# Engineering a minibinder against a Spirulina tetratricopeptide repeat protein

The target was a tetratricopeptide repeat protein from Spirulina.

Target sequence: MATRESLFLAYGEKQRLEQLAPLRMAMAANYLALGNGEQASELYQQAFTLAWAAQQYAYAGDALDALAALYSDYGQIDEAINLYQERIKAAQYAYDRYAVMETYDRIAQLHRRQGNYTAALNALRSGREVALELGHREGYFEEAMELVIQEQFEGN

Starting binder: VKLKPFPDISQSEAQELFRIALPVAADDDDDDDDDAFARGIALFYAFIRAIRDGMSVSEAIRRLRRRR

The predicted pose of the binder on its target:
Amino acid sequence: MATRESLFLAYGEKQRLEQLAPLRMAMAANYLALGNGEQASELYQQAFTLAWAAQQYAYAGDALDALAALYSDYGQIDEAINLYQERIKAAQYAYDRYAVMETYDRIAQLHRRQGNYTAALNALRSGREVALELGHREGYFEEAMELVIQEQFEGN
Amino acid sequence: VKLKPFPDISQSEAQELFRIALPVAADDDDDDDDDAFARGIALFYAFIRAIRDGMSVSEAIRRLRRRR
Repeated sequence: MATRESLFLAYGEKQRLEQLAPLRMAMAANYLALGNGEQASELYQQAFTLAWAAQQYAYAGDALDALAALYSDYGQIDEAINLYQERIKAAQYAYDRYAVMETYDRIAQLHRRQGNYTAALNALRSGREVALELGHREGYFEEAMELVIQEQFEGN
Repeated sequence: VKLKPFPDISQSEAQELFRIALPVAADDDDDDDDDAFARGIALFYAFIRAIRDGMSVSEAIRRLRRRR
């Protein structure tokens, strides 16, 4: 007998629900392999909105990574940066400080490609702060900042 | 060609829409219990798409509650 006891339905539906975002992401990856980025984008958006609504923050973050990379590949760089900023929020909800650090690096790379050297340096400083907290990859961010400063000085 | 824009919805708004959609699906046990969950998920996505296409979040919630 189907019961409206939301706790039991939530457990069973939660298990089914936990498979939907990963399935959408796998389907999106297949469409990318076939060269259909528009359909892949739709499936990554579905995965994100479901995961975000269901408080599956690690899945939400993975979907945002894929979406941002896809938007960047389509030349929609401002949109990709905005999605990486959302990725940081999802990573914070998931307590994934490593993902926060990596996402600042990706934001900096996009700003650097646009010639927005001040914004690139600000993102790298934020990434370095997380690297210091983690005790990991501080030197990478320091070297990246030096390269951005050199590129800015050379008139790029 | 450009990729479609992301829907303008907050996390808490998406949670509310999702919570409403699932009880509607759970109340439908007439012939396919497997389909009740799927119908709730489809309803959630239908309103997410409507919001992307310009429906306000408050309108989406109002319409979804009427279907309960």

All structures and binding outcomes here were predicted by computer, not measured.

## Round 1

F6Y/A26L/F37I/F44V replaced a noncontacting alanine and three binder phenylalanines. F6 had touched target Q45, F48 and L83; F37, target E13, R16, L17 and L20; and F44, target T49, L50 and A53. The predicted outcome was a loss, so the starting design remained the current lead.

The pose shifted. Y6 kept its partners, but I37 reached only target L20 and V44 made no steady contact, suggesting that the smaller side chains left surface uncovered.

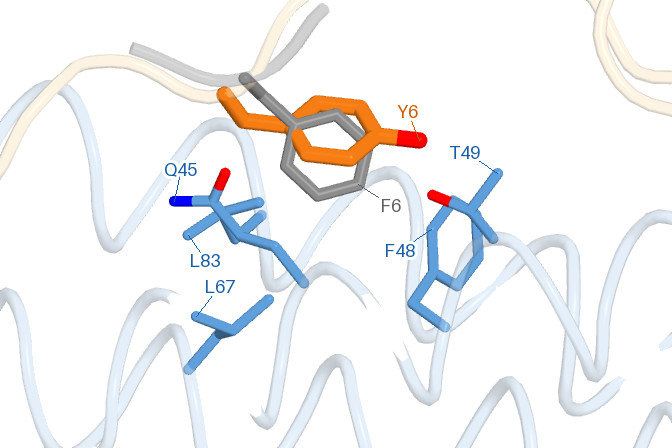
F6Y near target Q45, F48 and L83, with the old side chain gray, the new one orange and target residues blue. Throughout, dashed lines are the polar contacts of just the one model drawn; the text goes by what most predictions agree on, which may be fewer bonds.

## Round 2

L3T/R52L altered binder L3, which lay against target E38, S41, L70, Y71 and Y74, and binder R52, which salt-bridged target E42 and hydrogen-bonded to Q45. Engineered into the current lead, the pair was predicted to loosen binding greatly.

No reliable pose emerged. Threonine probably filled the leucine's site poorly, while L52 could make neither polar interaction.

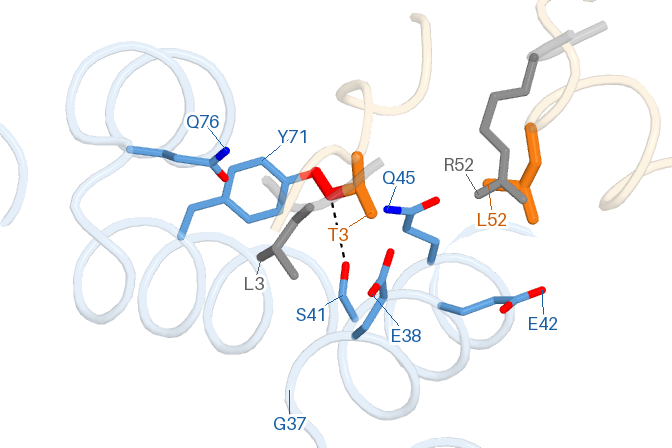
L3T/R52L beside target E38, S41, E42, Q45 and Y71.

## Round 3

Q15R/F18L changed the binder's first helix, where Q15 touched target A53 and Q55, and F18 touched target L17, L50, A53 and A54. The target was predicted to find this variant a tighter partner, and it became the current lead.

R15 added a hydrogen bond to the backbone of target A53. Both new residues and binder R19 met target L7, while binder L22 reached target L9. Engaging this target loop may explain the gain, though neither substitution was tested alone.

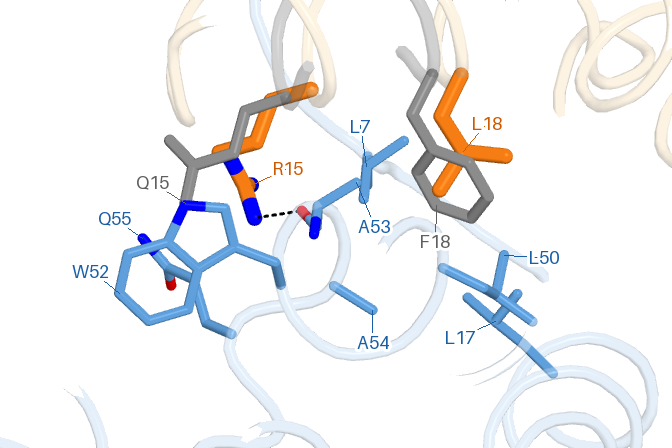
Q15R/F18L among target L7, L50, A53 and Q55.

## Round 4

In L3V/A14N/L22I/V24S, binder L3 had occupied the site around target Y71, A14 had grazed target A53, L22 had touched target L9, and V24 had lacked a steady partner. Against the current lead, the computed outcome was a large loss.

The binder could not be placed confidently. Valine, like threonine, is short and β-branched, and may not fill the leucine's site.

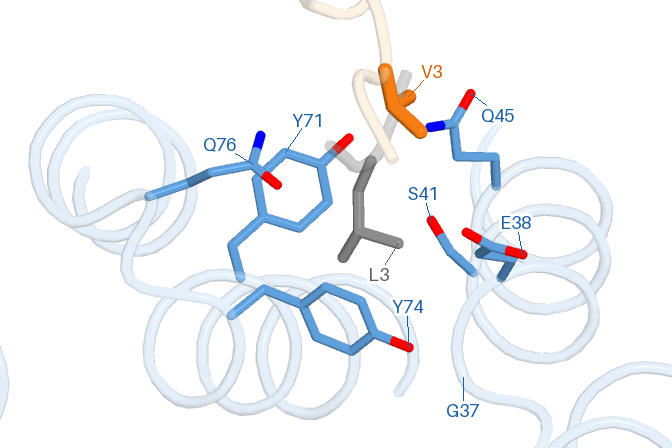
L3V, laid onto the earlier design's pose, near target E38, S41, Y71 and Y74.

## Round 5

K2S/F6W/L18V/A25Q changed binder residues that touched, respectively, target Q76; Q45 and F48; L7, L50 and A53; and F8 and L9. Together, the substitutions sharply loosened predicted binding relative to the current lead.

The pose was uncertain. Tryptophan may have been too bulky or valine too short, but their effects could not be separated.

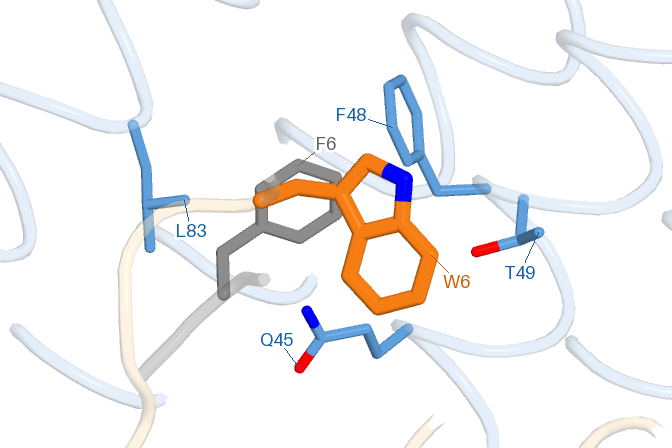
F6W beside target Q45, F48 and L83.

## Round 6

Q11P/Y45H replaced binder Q11, which hydrogen-bonded to target W52 and Y57, and binder Y45, which rested on target R24, Q46 and L50. The variant was modelled as a far looser partner than the current lead.

P11 touched target W52 and Y57 without hydrogen bonds, and H45 lost target R24. Hydrogen bonds from binder K4 to target Q45 and binder R15 to target A53 also disappeared. The smaller, more polar histidine may have covered its patch poorly.

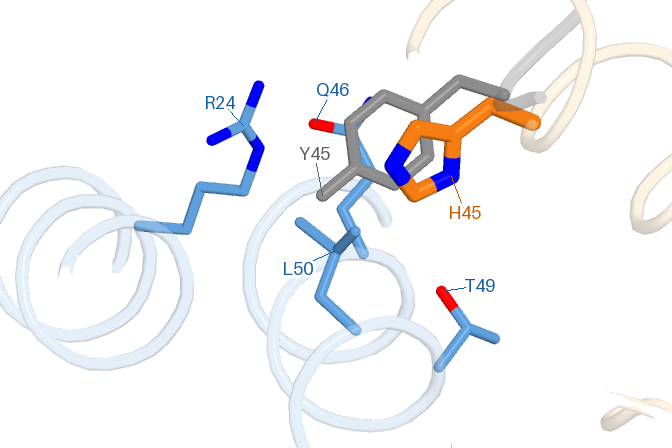
Y45H near target R24, Q46 and L50.

## Round 7

K2R/L18A/D34H/Y45F changed the binder's noncontacting D34, along with K2 by target Q76, L18 by target L7, and Y45 by target Q46. Compared with the current lead, the predicted result was a heavy loss.

No dependable complex was obtained. Alanine plausibly removed much of the nonpolar surface that binder L18 had supplied.

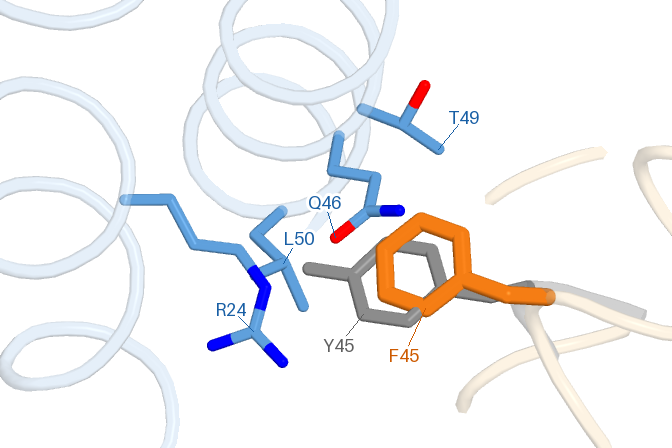
Y45F beside target R24, Q46, T49 and L50.

## Round 8

L22M/A25D altered binder L22, which touched target L9, and binder A25, which touched target F8 and L9. Built into the current lead, the pair loosened computed binding.

M22 only brushed target E13, D25 had no steady partner, and binder R19 lost target L7. A charged aspartate probably suited this hydrophobic loop poorly, although methionine may have contributed.

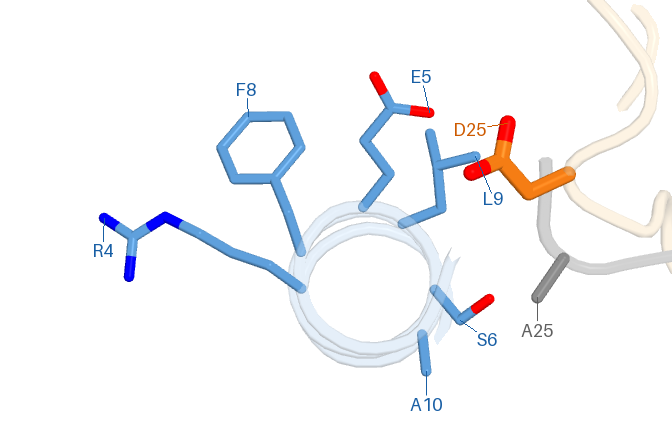
A25D near target S6, F8 and L9.

## Round 9

L18D/R19Q replaced two binder residues resting on target L7, the first also touching target L50 and A53. The target was expected to find this a much looser partner than the current lead.

Its placement was unresolved. Burying aspartate among nonpolar side chains would likely carry a steep desolvation cost.

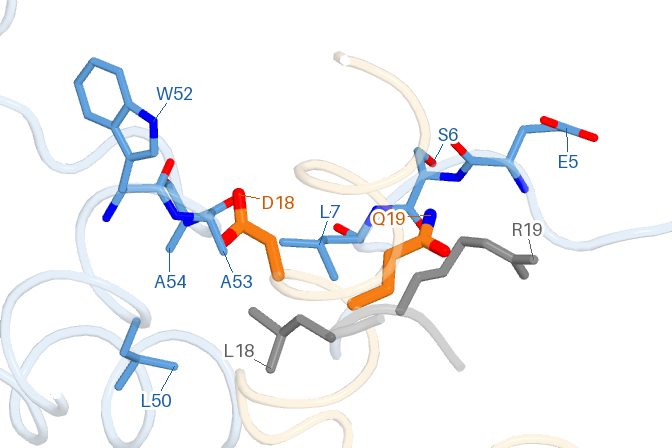
L18D/R19Q, laid onto the earlier design's pose, near target L7, L50 and A53.

## Round 10

F6I/V24E/D34F/Y45H changed two noncontacting binder residues, plus F6 on target Q45 and F48, and Y45 on target R24, Q46 and L50. The predicted outcome against the current lead was a large loss.

With no trustworthy pose, contacts offered no explanation. Y45H had also appeared in round 6, making it a suspect without isolating it.

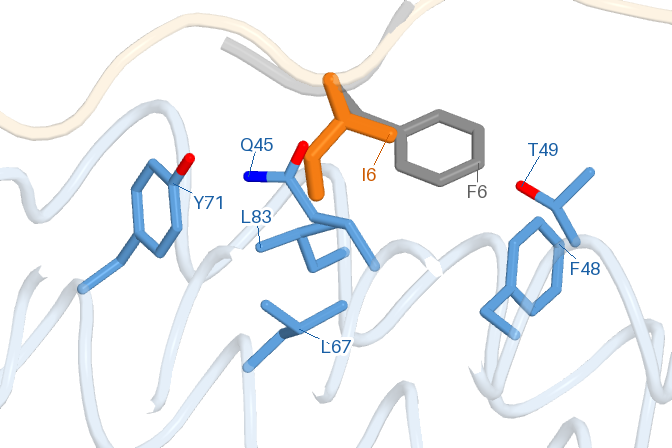
F6I among target Q45, F48, L67 and L83.

## Round 11

R19A/F44Y altered binder R19, on target L7, and binder F44, on target T49 and L50. In the current lead, these substitutions greatly weakened predicted binding.

No convincing arrangement was found. Alanine probably could not reach the target loop, and the added hydroxyl may have been costly to bury.

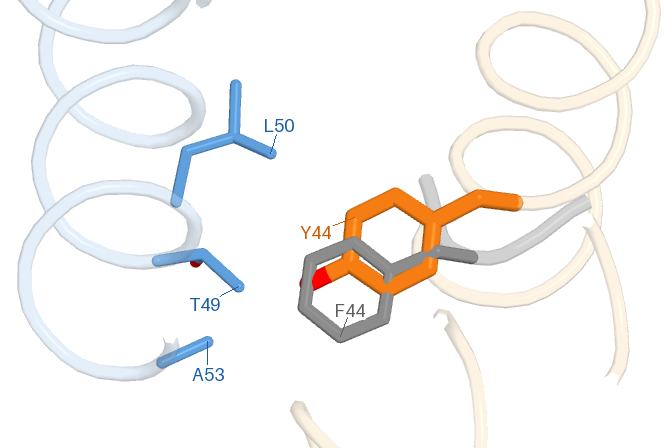
F44Y beside target T49, L50 and A53.

## Round 12

In K4R/R15Q/I20T/F44Y, the backbone of binder K4 had bonded to target Q45 and Y71, while I20 lacked steady contact. R15 had touched target L7, A53 and Q55, and F44 target T49 and L50. The variant was predicted to be a far looser partner than the current lead.

R4 kept the backbone bonds, and Y44 gained a hydrogen bond to the backbone of target T49. However, Q15 lost target L7 and Q55, suggesting that arginine's reach mattered, though F44Y may have shared the blame.

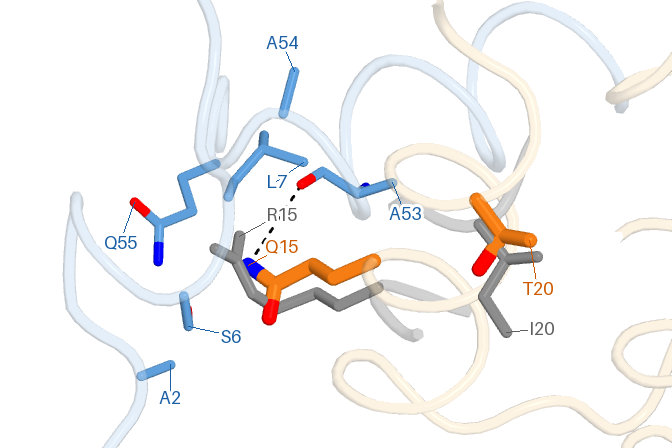
R15Q/I20T with target L7, A53 and Q55.

## Round 13

R19Q/I41L changed binder R19, on target L7, and binder I41, on target L20. Relative to the current lead, the computed result was a severe loss.

The pose moved, Q19 lacked steady contact, L41 only grazed target L20, and binder R15 lost its hydrogen bond to target A53. New contacts elsewhere apparently failed to compensate for poorer packing by both helices.

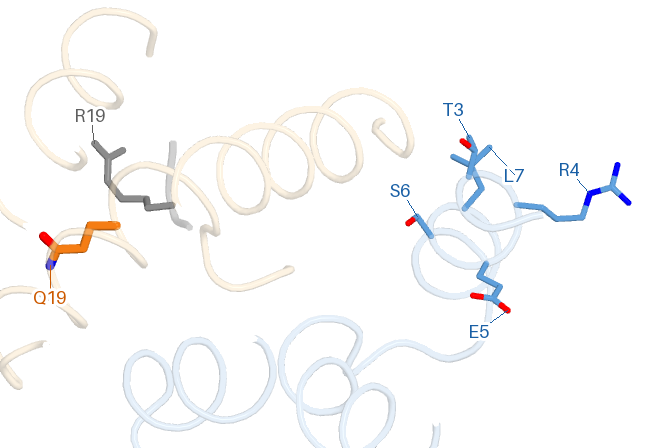
R19Q near target E5, S6 and L7.

## Round 14

L3H/D34E replaced binder L3, nestled against target L70, Y71 and Y74, and the binder's noncontacting D34. Introduced into the current lead, the pair was predicted to loosen binding drastically.

The binding geometry was uncertain. Histidine, like threonine and valine, may have lacked the shape or hydrophobic surface that leucine offered this site.

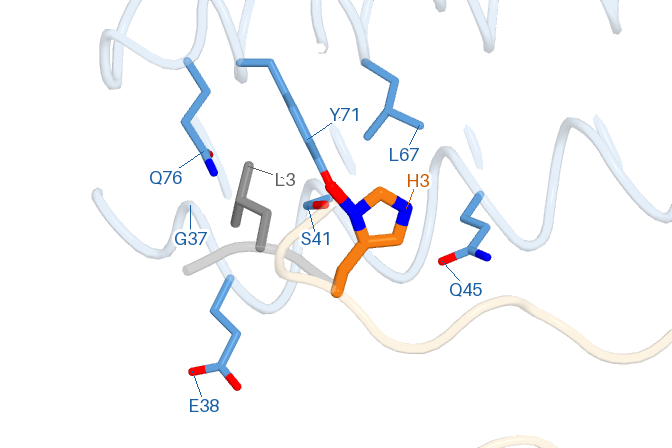
L3H among target E38, S41, Y71 and Q76.

## Round 15

K4E/L22K/I41V/R52Q changed binder residues that contacted, respectively, target Q45 and Y71; L9; L20; and E42 and Q45. The target was predicted to find this a much weaker partner than the current lead.

No pose was credible. Possible costs included placing a charge beside target L9 and shortening the side chain facing target L20.

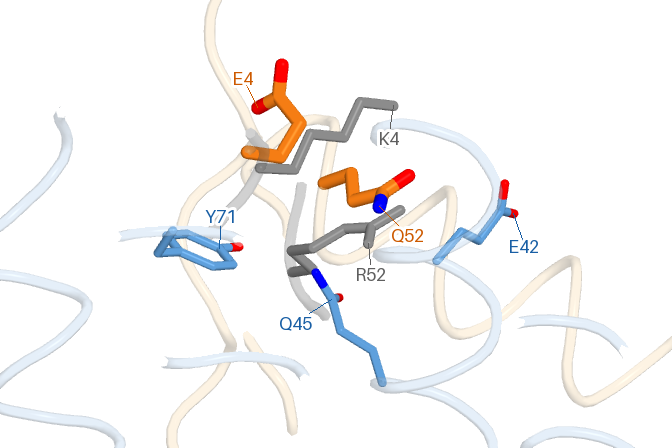
K4E/R52Q beside target E42, Q45 and Y71.

## Round 16

L17V/Y45F altered binder L17, which had no steady target contact, and binder Y45, on target R24, Q46 and L50. The predicted outcome was a gain, and the variant became the current lead.

V17 stayed off the interface, while F45 touched target R24 and Q46. Binder P7 and I48 reached target Q45, and binder L18 reached target L17, although binder R52 lost its salt bridge and K4 its bond to target Q45. The hydroxyl seemed dispensable, but these mixed changes did not clearly explain the gain.

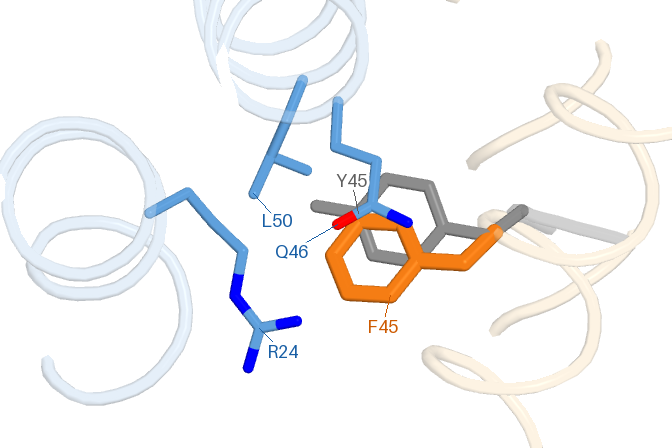
Y45F against target R24, Q46 and L50.

## Round 17

In F6L/S10T/Q11P/D33P, binder F6 had contacted target Q45, F48, L67, E79 and L83. S10 had grazed target W52, Q11 had hydrogen-bonded to target W52 and Y57, and binder D33 had lacked a steady partner. Engineered into the current lead, the substitutions tightened predicted binding and were kept.

L6 retained target Q45, F48 and L83, while contacts at binder T10 and P33 were unchanged. P11 lay against target W52, Y57 and Y93, and target W52 gained a backbone hydrogen bond from binder I9 and packing from binder A14. Proline often packs well on aromatic rings and may have helped, but Q11P had also accompanied the loss in round 6, so its own effect remained unknown.

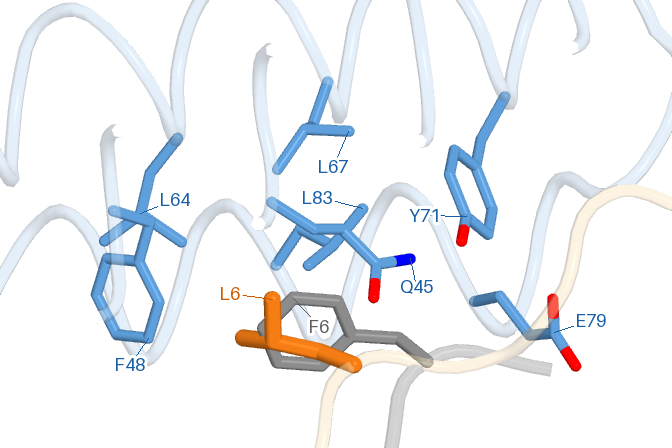
F6L among target Q45, F48, L67 and L83.

## What the target wants from a binder

The best design carried F6L/S10T/Q11P/Q15R/L17V/F18L/D33P/Y45F and was predicted to bind far better than the start.

Final binder: VKLKPLPDITPSEAREVLRIALPVAADDDDDDPDDAFARGIALFFAFIRAIRDGMSVSEAIRRLRRRR

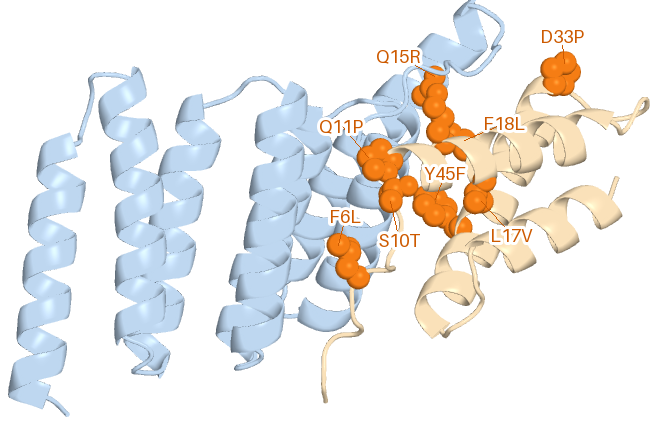
The final complex, with the target pale blue, the binder pale orange and side chains that differ from the start as orange spheres.

In the binder's opening loop, the predictions favored L3 against target L70, Y71 and Y74, backbone hydrogen bonds from position 4, and a nonpolar L6 by target F48. In the first helix, they favored P11 against the aromatic patch around target W52, and L18 with the long R15 and R19 around target L7. In the second, they favored hydrophobic F37, I41, F44 and F45 across target L17, L20, T49 and L50, with binder D34 and R52 pairing with target R16 and E42.

The predictions disfavored variants with β-branched or polar residues at binder position 3, small or charged residues at 18, shorter side chains at 19, charges at 22 or 25, valine or tyrosine at 44, and histidine at 45. Because substitutions always came in groups, each of these preferences remained an inference.